# Shaping a nanobody against Mariprofundus acylphosphatase

The starting design is a nanobody that rests against helices and a neighbouring strand of its target, acylphosphatase from Mariprofundus.

Target sequence: MSCLLLRIRGRVQGVGFRYYTQAQARMLGITGWVRNMPDGSVETCICGDAEQLASMQAWLAHGPATAHVDHVEVCPAPAQTPSPDFTIT

Starting nanobody: EVQLVESGGGLVQPGGSLRLSCAASGRISGIDLMAWFRQAPGQEREFVAGITWRGDIPLYADSVRGRFTNSRDNSKNTLYLQMNSLRAEDTAVYYCAALTPLESGFAGGGGYKFYWGQGTLVTVSS

Structure prediction before any mutation:
Amino acid sequence: MSCLLLRIRGRVQGVGFRYYTQAQARMLGITGWVRNMPDGSVETCICGDAEQLASMQAWLAHGPATAHVDHVEVCPAPAQTPSPDFTIT
Amino acid sequence: EVQLVESGGGLVQPGGSLRLSCAASGRISGIDLMAWFRQAPGQEREFVAGITWRGDIPLYADSVRGRFTNSRDNSKNTLYLQMNSLRAEDTAVYYCAALTPLESGFAGGGGYKFYWGQGTLVTVSS
């Protein structure tokens, strides 16, 4: 069980990205959170086993059909304790 | 049915470099992500690095960021992992994986099917 903090850039706000991220995470058994950032990016903390994390990253790299992802950056690990669910914050 | 063959593992001193290769064959048009995982003795398998098949978006675990670089050669359907500044903690069997979506129409989500190579051993030791 490990966590990644990711910053996702592109046309990713106002396109349902956070909603679909939560749905995908719940289906895969991923815990954590997702939020919009003031600069137009999306930030997400995803926690799971190695296969869950790889699956979630594969999806995050394209998002829903209404989105366009240009870049995914791994950020320094979050200090926060993950919740038992996946929330939009 | 995707088949993956890894190569390039070996014994190297700390601070050294190795380049791993993973050749993909079969029904590769459905691949969403190609990735490297590793498993050290007594440890769980962990994600190391990946690259999206269609958008060339690189992904890295925090532990290897800045030291490892993935790339691919589309003409040969081959994924590479350049490993620099190797440490004893990088000793593991490295596995190539291909992830294909289990469902089309991804708005509501779906899982992935994993295809695995047989692994290549990397040993970092003086």
């Amino acid at each position: 069980m490990s966590c990644l903090l990711l910053r996702i850039r592109g046309r990713v706000q106002g396109v349902g990205f956070r909603y679909y991220t939560q749905a995908q995470a719940r289906m895969l058994g991923i815990t954590g959170w997702v939020r919009n950032m003031p600069d137009g990016s999306v930030e997400t903390c995803i926690c799971g086993d190695a296969e869950q994390l790889a699956s979630m990253q594969a999806w995050l790299a394209h998002g829903p059909a209404t989105a366009h992802v240009d870049h995914v950056e791994v950020c320094p690990a979050p200090a926060q304790t993950p919740s038992p669910d996946f929330t939009i914050t | 049915e995707v088949q993956l063959v890894e190569s390039g593992g070996g014994l190297v001193q700390p601070g050294g470099s190795l380049r791993l290769s993973c050749a993909a064959s079969g029904r590769i048009s459905g691949i969403d992500l190609m990735a490297w995982f590793r498993q050290a003795p007594g440890q769980e398998r962990e994600f190391v690095a990946g690259i999206t098949w269609r958008g060339d978006i690189p992904l890295y675990a925090d532990s290897v960021r800045g030291r490892f670089t993935n790339s691919r050669d589309n003409s040969k359907n081959t994924l590479y992992l350049q490993m620099n500044s190797l440490r004893a903690e990088d000793t593991a069997v490295y596995y190539c994986a291909a992830l294909t979506p289990l469902e089309s129409g991804f708005a509501g989500g779906g899982g992935y099917k994993f295809y695995w190579g047989q692994g290549t051993l990397v040993t970092v030791s003086s």

All structures and outcomes here are computed, so statements about binding describe a predicted interface that no experiment has tested. Numbering runs sequentially along each chain rather than following an antibody scheme.

The binder's framework residues Phe37 and Phe47 join Leu99 and Phe114 of the CDR3 loop around target Ala54. In CDR2, Ile57 and Leu59 cover target Val72, while Asp32 in CDR1 hydrogen-bonds to target His62. A glycine-rich stretch of CDR3 reaches target Tyr20 and Gln24.

Each variant is built on the baseline, the best design so far, and its mutations are kept only if it improves on that design.

## Leu59→Tyr + Phe114→Met

What happens when CDR2 gains an aromatic ring and CDR3 loses one? Predicted affinity falls sharply. In the baseline, Leu59 lies against target Gln57 and Val72, and Phe114 against target Glu51 and Ala54. The variant cannot be placed reliably, so its contacts offer no explanation.

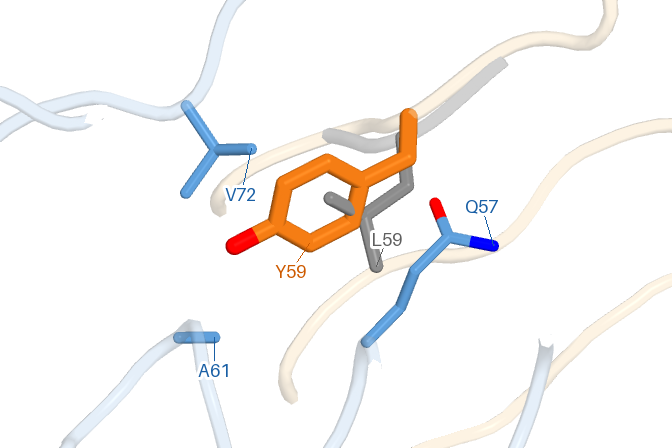
Leu59→Tyr overlaid on the earlier pose, with the old side chain gray, the new one orange and target Gln57, Ala61 and Val72 blue. Here and below, any dashes link polar atoms that lie close in one sampled model; the discussion ignores those that don't recur across predictions.

## Pro58→Ser + Leu59→Asn + Gly111→Trp

How does a more polar CDR2 fare alongside a bulkier CDR3? The modelled interaction gets weaker. Asn59 hydrogen-bonds to target Gln57 but trades target Val72 for Val74, and binder Ile57 leaves target Val69. Ser58 stays peripheral, while Trp111 reaches target Met27 and Leu28. The lost hydrophobic packing may outweigh these gains.

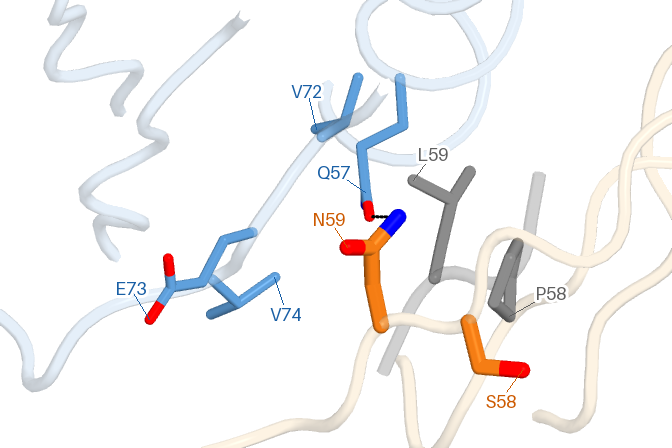
Leu59→Asn and Pro58→Ser near target Gln57, Val72 and Val74.

## Ile57→Val + Tyr112→Gly

Does trimming side chains in CDR2 and CDR3 matter? Predicted affinity hardly moves. Val57 keeps target Ala61 but loses Val69 and Val72, and Gly112 gives up the tyrosine's contacts with target Ser55 and Ala58. The nanobody shifts, and new contacts, including a hydrogen bond from binder Thr52 to target His62, may compensate.

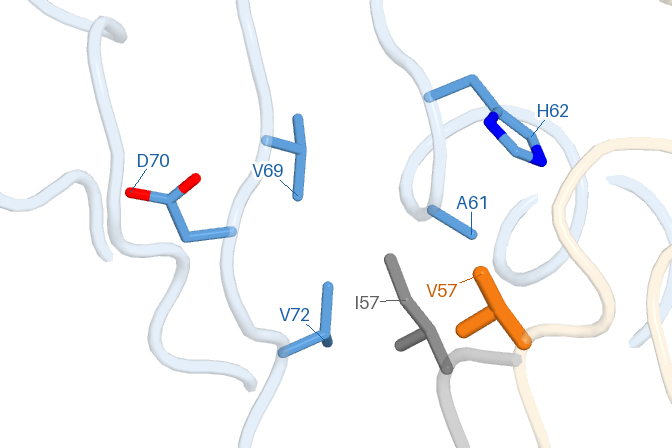
Ile57→Val near target Ala61, Val69 and Val72.

## Asp32→Thr + Leu59→Ala + Phe114→Tyr

What follows from a mutation in each CDR? Predicted binding is much weaker. The changes remove the carboxylate beside target His62, shorten the side chain covering target Val72, and add a hydroxyl to the ring over target Ala54. No dependable pose emerges to show which matters.

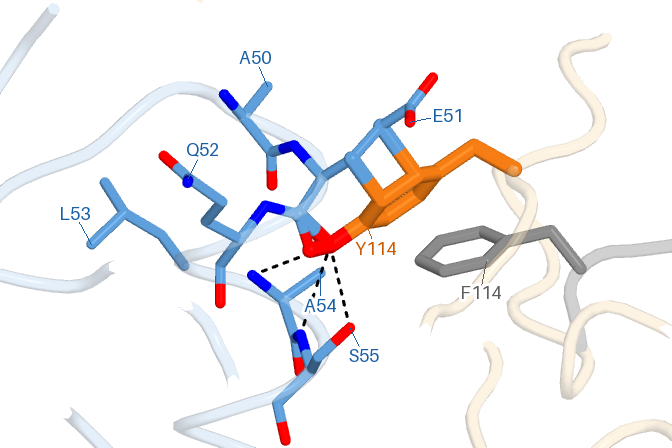
Phe114→Tyr near target Glu51, Ala54 and Ser55.

## Leu33→Met + Gly110→Val + Gly111→Leu

What if CDR1 takes a methionine and two CDR3 glycines become hydrophobic? This is expected to enhance affinity, and the variant becomes the baseline.

Met33 keeps the leucine's contact with target Ala58 and adds Ala54. Val110 preserves the backbone hydrogen bond to target Gln24 while its side chain meets target Trp59. Leu111 settles against target Met27, where glycine only grazed neighbouring Leu28. Binder Ala107 leaves target Tyr20, but burying more nonpolar surface plausibly outweighs that loss. No single mutation can be credited.

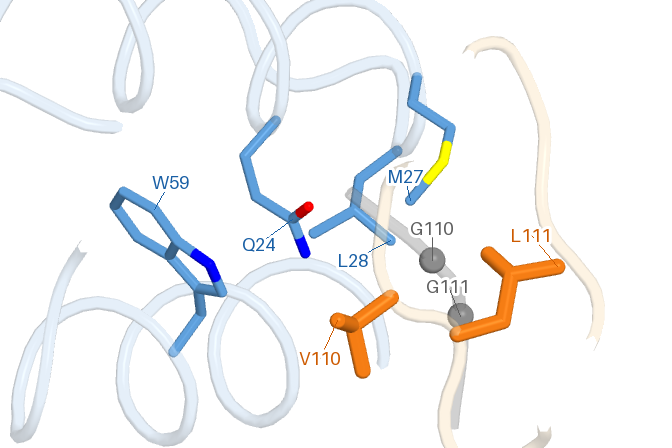
Gly110→Val and Gly111→Leu near target Gln24, Met27 and Trp59.

## Ile57→Gln + Tyr112→Ile + Phe114→Tyr

How does an amide in CDR2 combine with altered CDR3 aromatics? The modelled interaction gets far weaker. Baseline Ile57, Tyr112 and Phe114 cover target Ala61, Ala58 and Ala54, respectively. Extra polarity may suit these methyl groups poorly, though the variant has no trustworthy pose to confirm it.

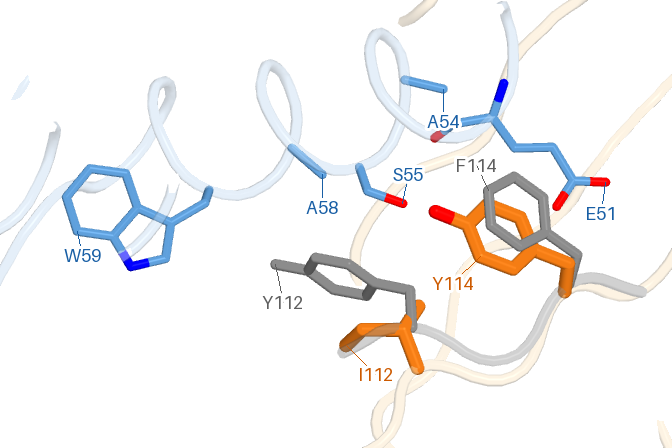
Phe114→Tyr and Tyr112→Ile overlaid on the earlier pose, near target Glu51, Ala54 and Ala58.

## Leu99→Phe + Gly105→Arg

What do two larger CDR3 side chains bring? They are expected to reduce affinity greatly. Phe99 touches target Ser55 as well as Ala54, and Arg105 newly reaches target Met27. However, binder Met33 loses target Ala54 and binder Val110 loses target Trp59, suggesting that the added bulk disturbs existing packing.

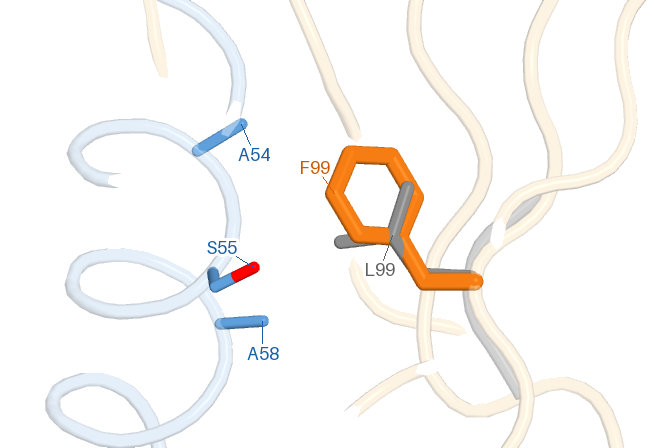
Leu99→Phe near target Ala54, Ser55 and Ala58.

## Phe106→Tyr + Leu111→Arg + Phe114→Glu

How does CDR3 respond to a hydroxyl and two charges? Predicted affinity drops steeply, and the pose is uncertain. Baseline Phe106 and Leu111 both lean on nonpolar target Met27. Charge may fit badly there, and Glu114 could be repelled by target Glu51, which the phenylalanine covers.

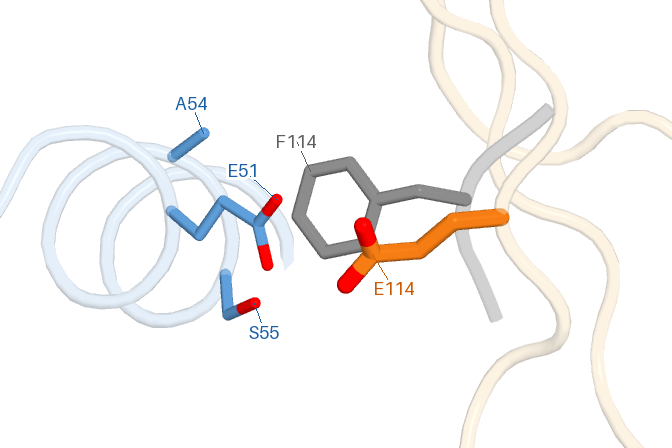
Phe114→Glu overlaid on the earlier pose, near target Glu51 and Ala54.

## Pro58→Glu + Leu99→Tyr + Phe114→Lys

And with lysine at binder position 114, joined by glutamate and tyrosine? Predicted binding is again far weaker, with no reliable pose. Baseline Pro58 only brushes target Val72, whereas Leu99 and Phe114 cover target Ala54. Any attraction between lysine and target Glu51 seems unable to offset the combined changes.

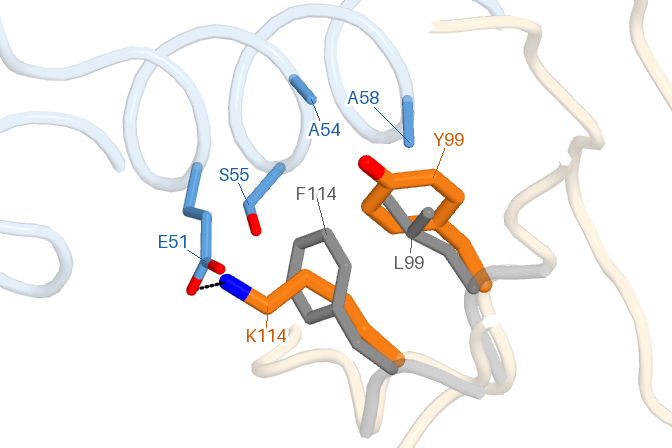
Leu99→Tyr and Phe114→Lys near target Glu51, Ala54 and Ser55.

## Ile31→Val + Ile57→Arg + Phe106→Asn

What comes of trimming CDR1 while making the other loops more polar? Predicted affinity falls. Arg57 replaces packing against target Ala61 and Val72 with hydrogen bonds to the backbone of target Ala61 and Val69. Asn106 loses target Met27, and binder position 31 stays out of contact. The new bonds may not repay the lost nonpolar burial.

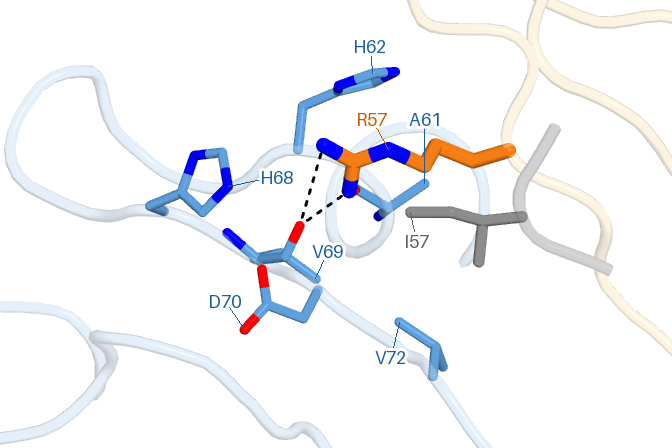
Ile57→Arg near target Ala61, Val69 and Val72.

## Met33→Trp + Leu59→Ile

Does exchanging hydrophobic residues in CDR1 and CDR2 make a difference? The modelled interaction stays about as strong. Ile59 retains the leucine's contacts with target Gln57 and Val72. Trp33 leaves target Ala54 but spreads across target Gln57, Ala58 and Ala61, apparently an even trade.

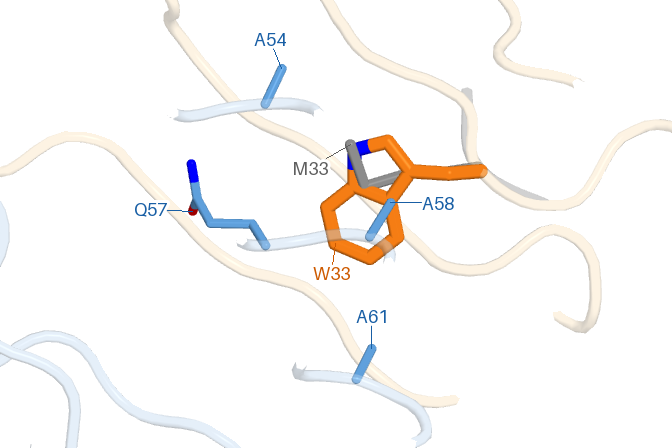
Met33→Trp near target Ala54, Gln57, Ala58 and Ala61.

## Ile57→Arg + Leu111→Pro + Phe114→Asp

What if charges and a proline replace three hydrophobic residues? Predicted binding is much weaker, and the nanobody sits differently. Arg57 has no lasting contact, Pro111 only skims target Gln24 and Met27, and Asp114 leaves target Glu51 and Ala54 to graze Tyr20. The original side chains probably help set the orientation.

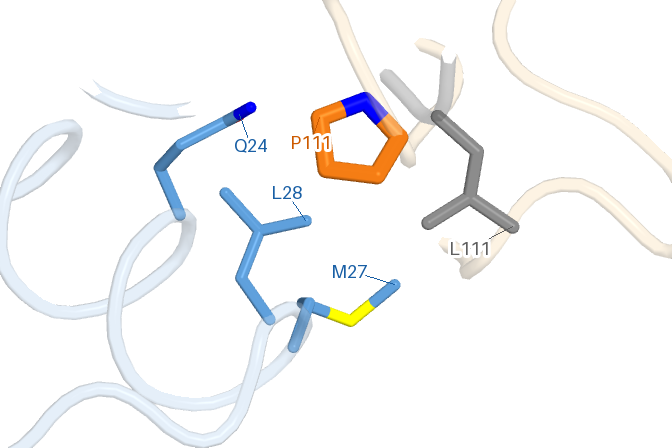
Leu111→Pro near target Gln24, Met27 and Leu28.

## Leu99→Tyr + Phe106→Asp + Tyr112→His

How does this more polar CDR3 perform? Predicted affinity falls a long way. Tyr99 adds target Ser55, and His112 hydrogen-bonds to that serine but loses target Ala58. Asp106 leaves target Met27, while binder Met33 and Phe47 come away from target Ala54. As with phenylalanine, a ring at binder position 99 may crowd its neighbours.

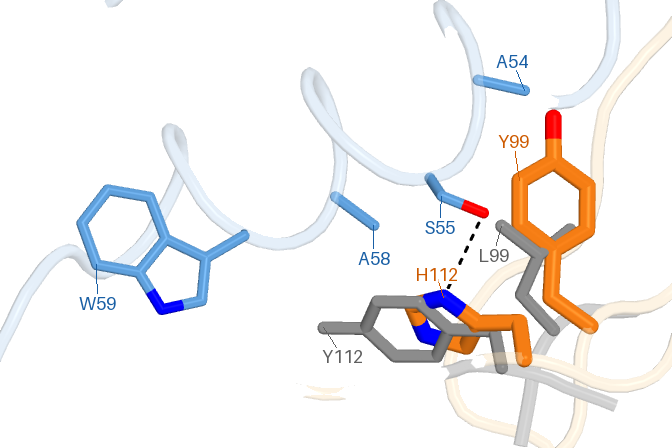
Tyr112→His and Leu99→Tyr near target Ala54, Ser55 and Ala58.

## Arg54→Gln + Phe106→Leu

What is the effect of removing a CDR2 charge and a CDR3 ring? Predicted binding is essentially unchanged. Gln54 loses the arginine's contact with target His62, and Leu106 loses the phenylalanine's with target Met27. Both contacts appear dispensable, though a new hydrogen bond from binder Glu44 to the backbone of target Met1 may compensate.

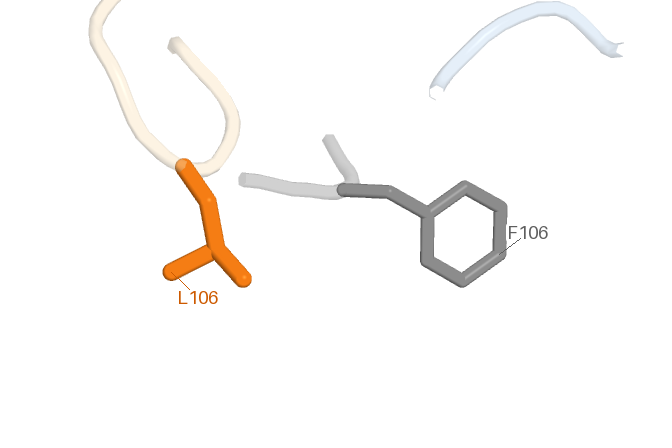
Phe106→Leu with the old binder overlaid on the new pose and no target residue close enough to draw.

## Thr52→Leu + Leu59→Arg + Leu99→Ala

What happens when two CDR2 side chains grow and one in CDR3 shrinks? The modelled interaction weakens greatly. In a shifted pose, Arg59 leaves target Gln57 and Val72 for a salt bridge with target Asp49, and Leu52 moves from near target His62 to Glu51. Ala99 loses target Ala54, and binder Ile57 loses its packing too. The salt bridge seems a poor substitute.

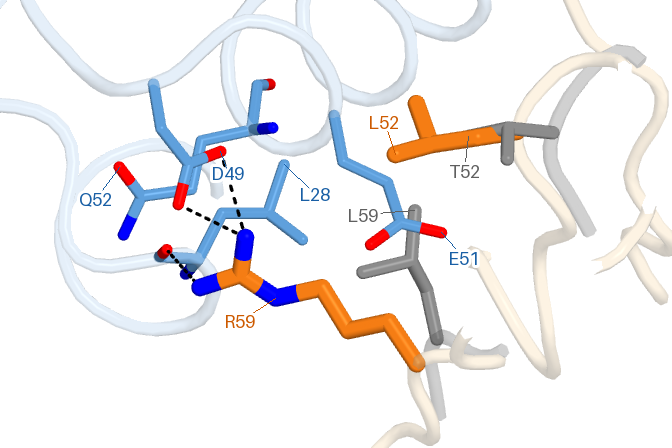
Leu59→Arg and Thr52→Leu near target Asp49 and Glu51, with the old binder overlaid on the new pose.

## Tyr112→Asn + Phe114→Leu

How does CDR3 fare without these two rings? The pair is expected to reduce affinity substantially. Leu114 still meets target Glu51 and Ala54, but Asn112 loses target Ser55 and Ala58. Binder Phe37 and Phe47 also lose target Ala50 and Ala54, respectively. Since the earlier Gly112 variant holds level, losing the tyrosine is unlikely to be the whole explanation.

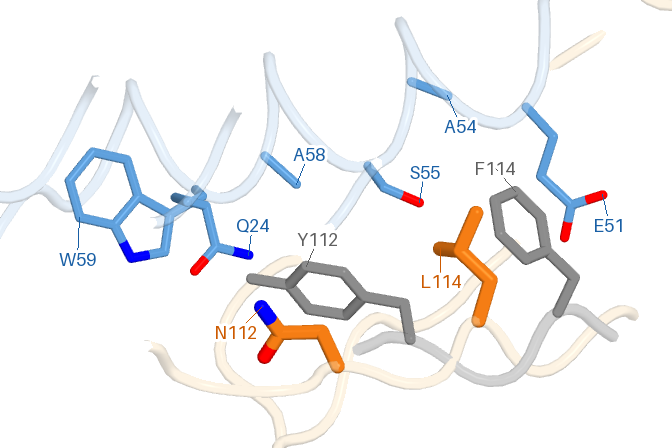
Phe114→Leu and Tyr112→Asn near target Glu51, Ala54, Ser55 and Ala58.

## Arg54→Lys + Glu103→Tyr

Do a CDR2 lysine and a CDR3 tyrosine change anything? Predicted affinity holds about level. Lys54 gives up target His62, and binder position 103 makes no lasting contact before or after. Binder Phe106 slips off target Met27, again suggesting that these contacts contribute little.

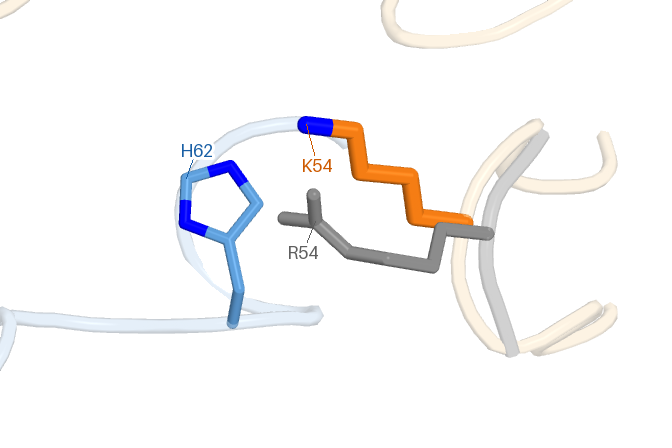
Arg54→Lys near target His62.

## Gly108→His + Gly109→Leu

What if two adjacent CDR3 glycines acquire side chains? Predicted affinity rises, and both mutations are kept.

Where Gly108 has no lasting contact, His108 nestles against target Tyr20, Pro64 and Ala65. Its backbone hydrogen-bonds to target Trp59, and its side chain to the backbone of target Ala65. Leu109 turns a glancing approach into packing against target Ala23, Gln24 and Met27, while binder Phe106 leaves that methionine. Together the mutations probably fill unused space and may make the loop less flexible.

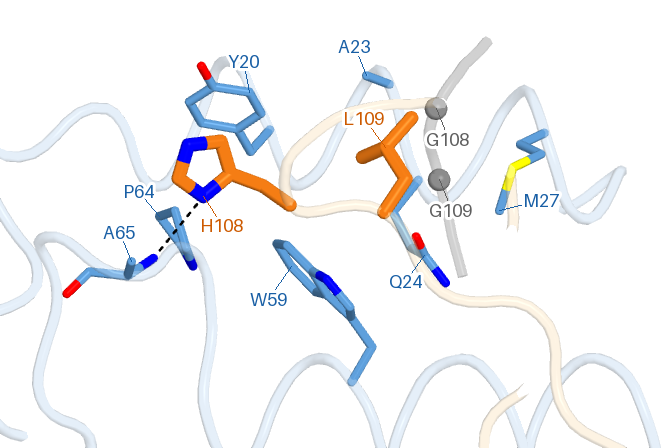
Gly108→His and Gly109→Leu near target Tyr20, Met27, Trp59 and Ala65, with the old binder overlaid on the new pose.

## What this target wants from a binder

The best design carries Leu33→Met + Gly108→His + Gly109→Leu + Gly110→Val + Gly111→Leu. Its interface is confidently modelled, and its predicted binding is far stronger than the starting design's.

Final nanobody: EVQLVESGGGLVQPGGSLRLSCAASGRISGIDMMAWFRQAPGQEREFVAGITWRGDIPLYADSVRGRFTNSRDNSKNTLYLQMNSLRAEDTAVYYCAALTPLESGFAHLVLYKFYWGQGTLVTVSS

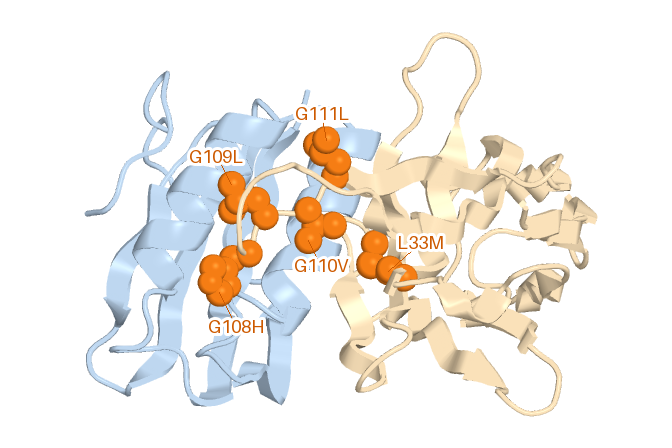
The whole final complex, with the target pale blue, the binder pale orange and the mutated side chains as orange spheres.

The predictions favor side chains in place of glycine at binder positions 108 to 111: a histidine that both packs and hydrogen-bonds, followed by aliphatic residues covering the target around Met27 and Trp59.

They also favor a close hydrophobic fit around target Ala54, supplied by binder Met33, Phe37, Phe47, Leu99 and Phe114, and aliphatic residues at binder positions 57 and 59, near target Ala61 and Val72. Every variant that replaces binder Leu99 or Phe114 has much weaker predicted binding, although neither is ever changed alone. Binder positions 33, 54 and 106 appear more tolerant.

The changes to avoid, by these predictions, are charged or polar replacements in the hydrophobic patches and rings at binder position 99. A new hydrogen bond or salt bridge is a poor guide when it comes at the expense of existing packing.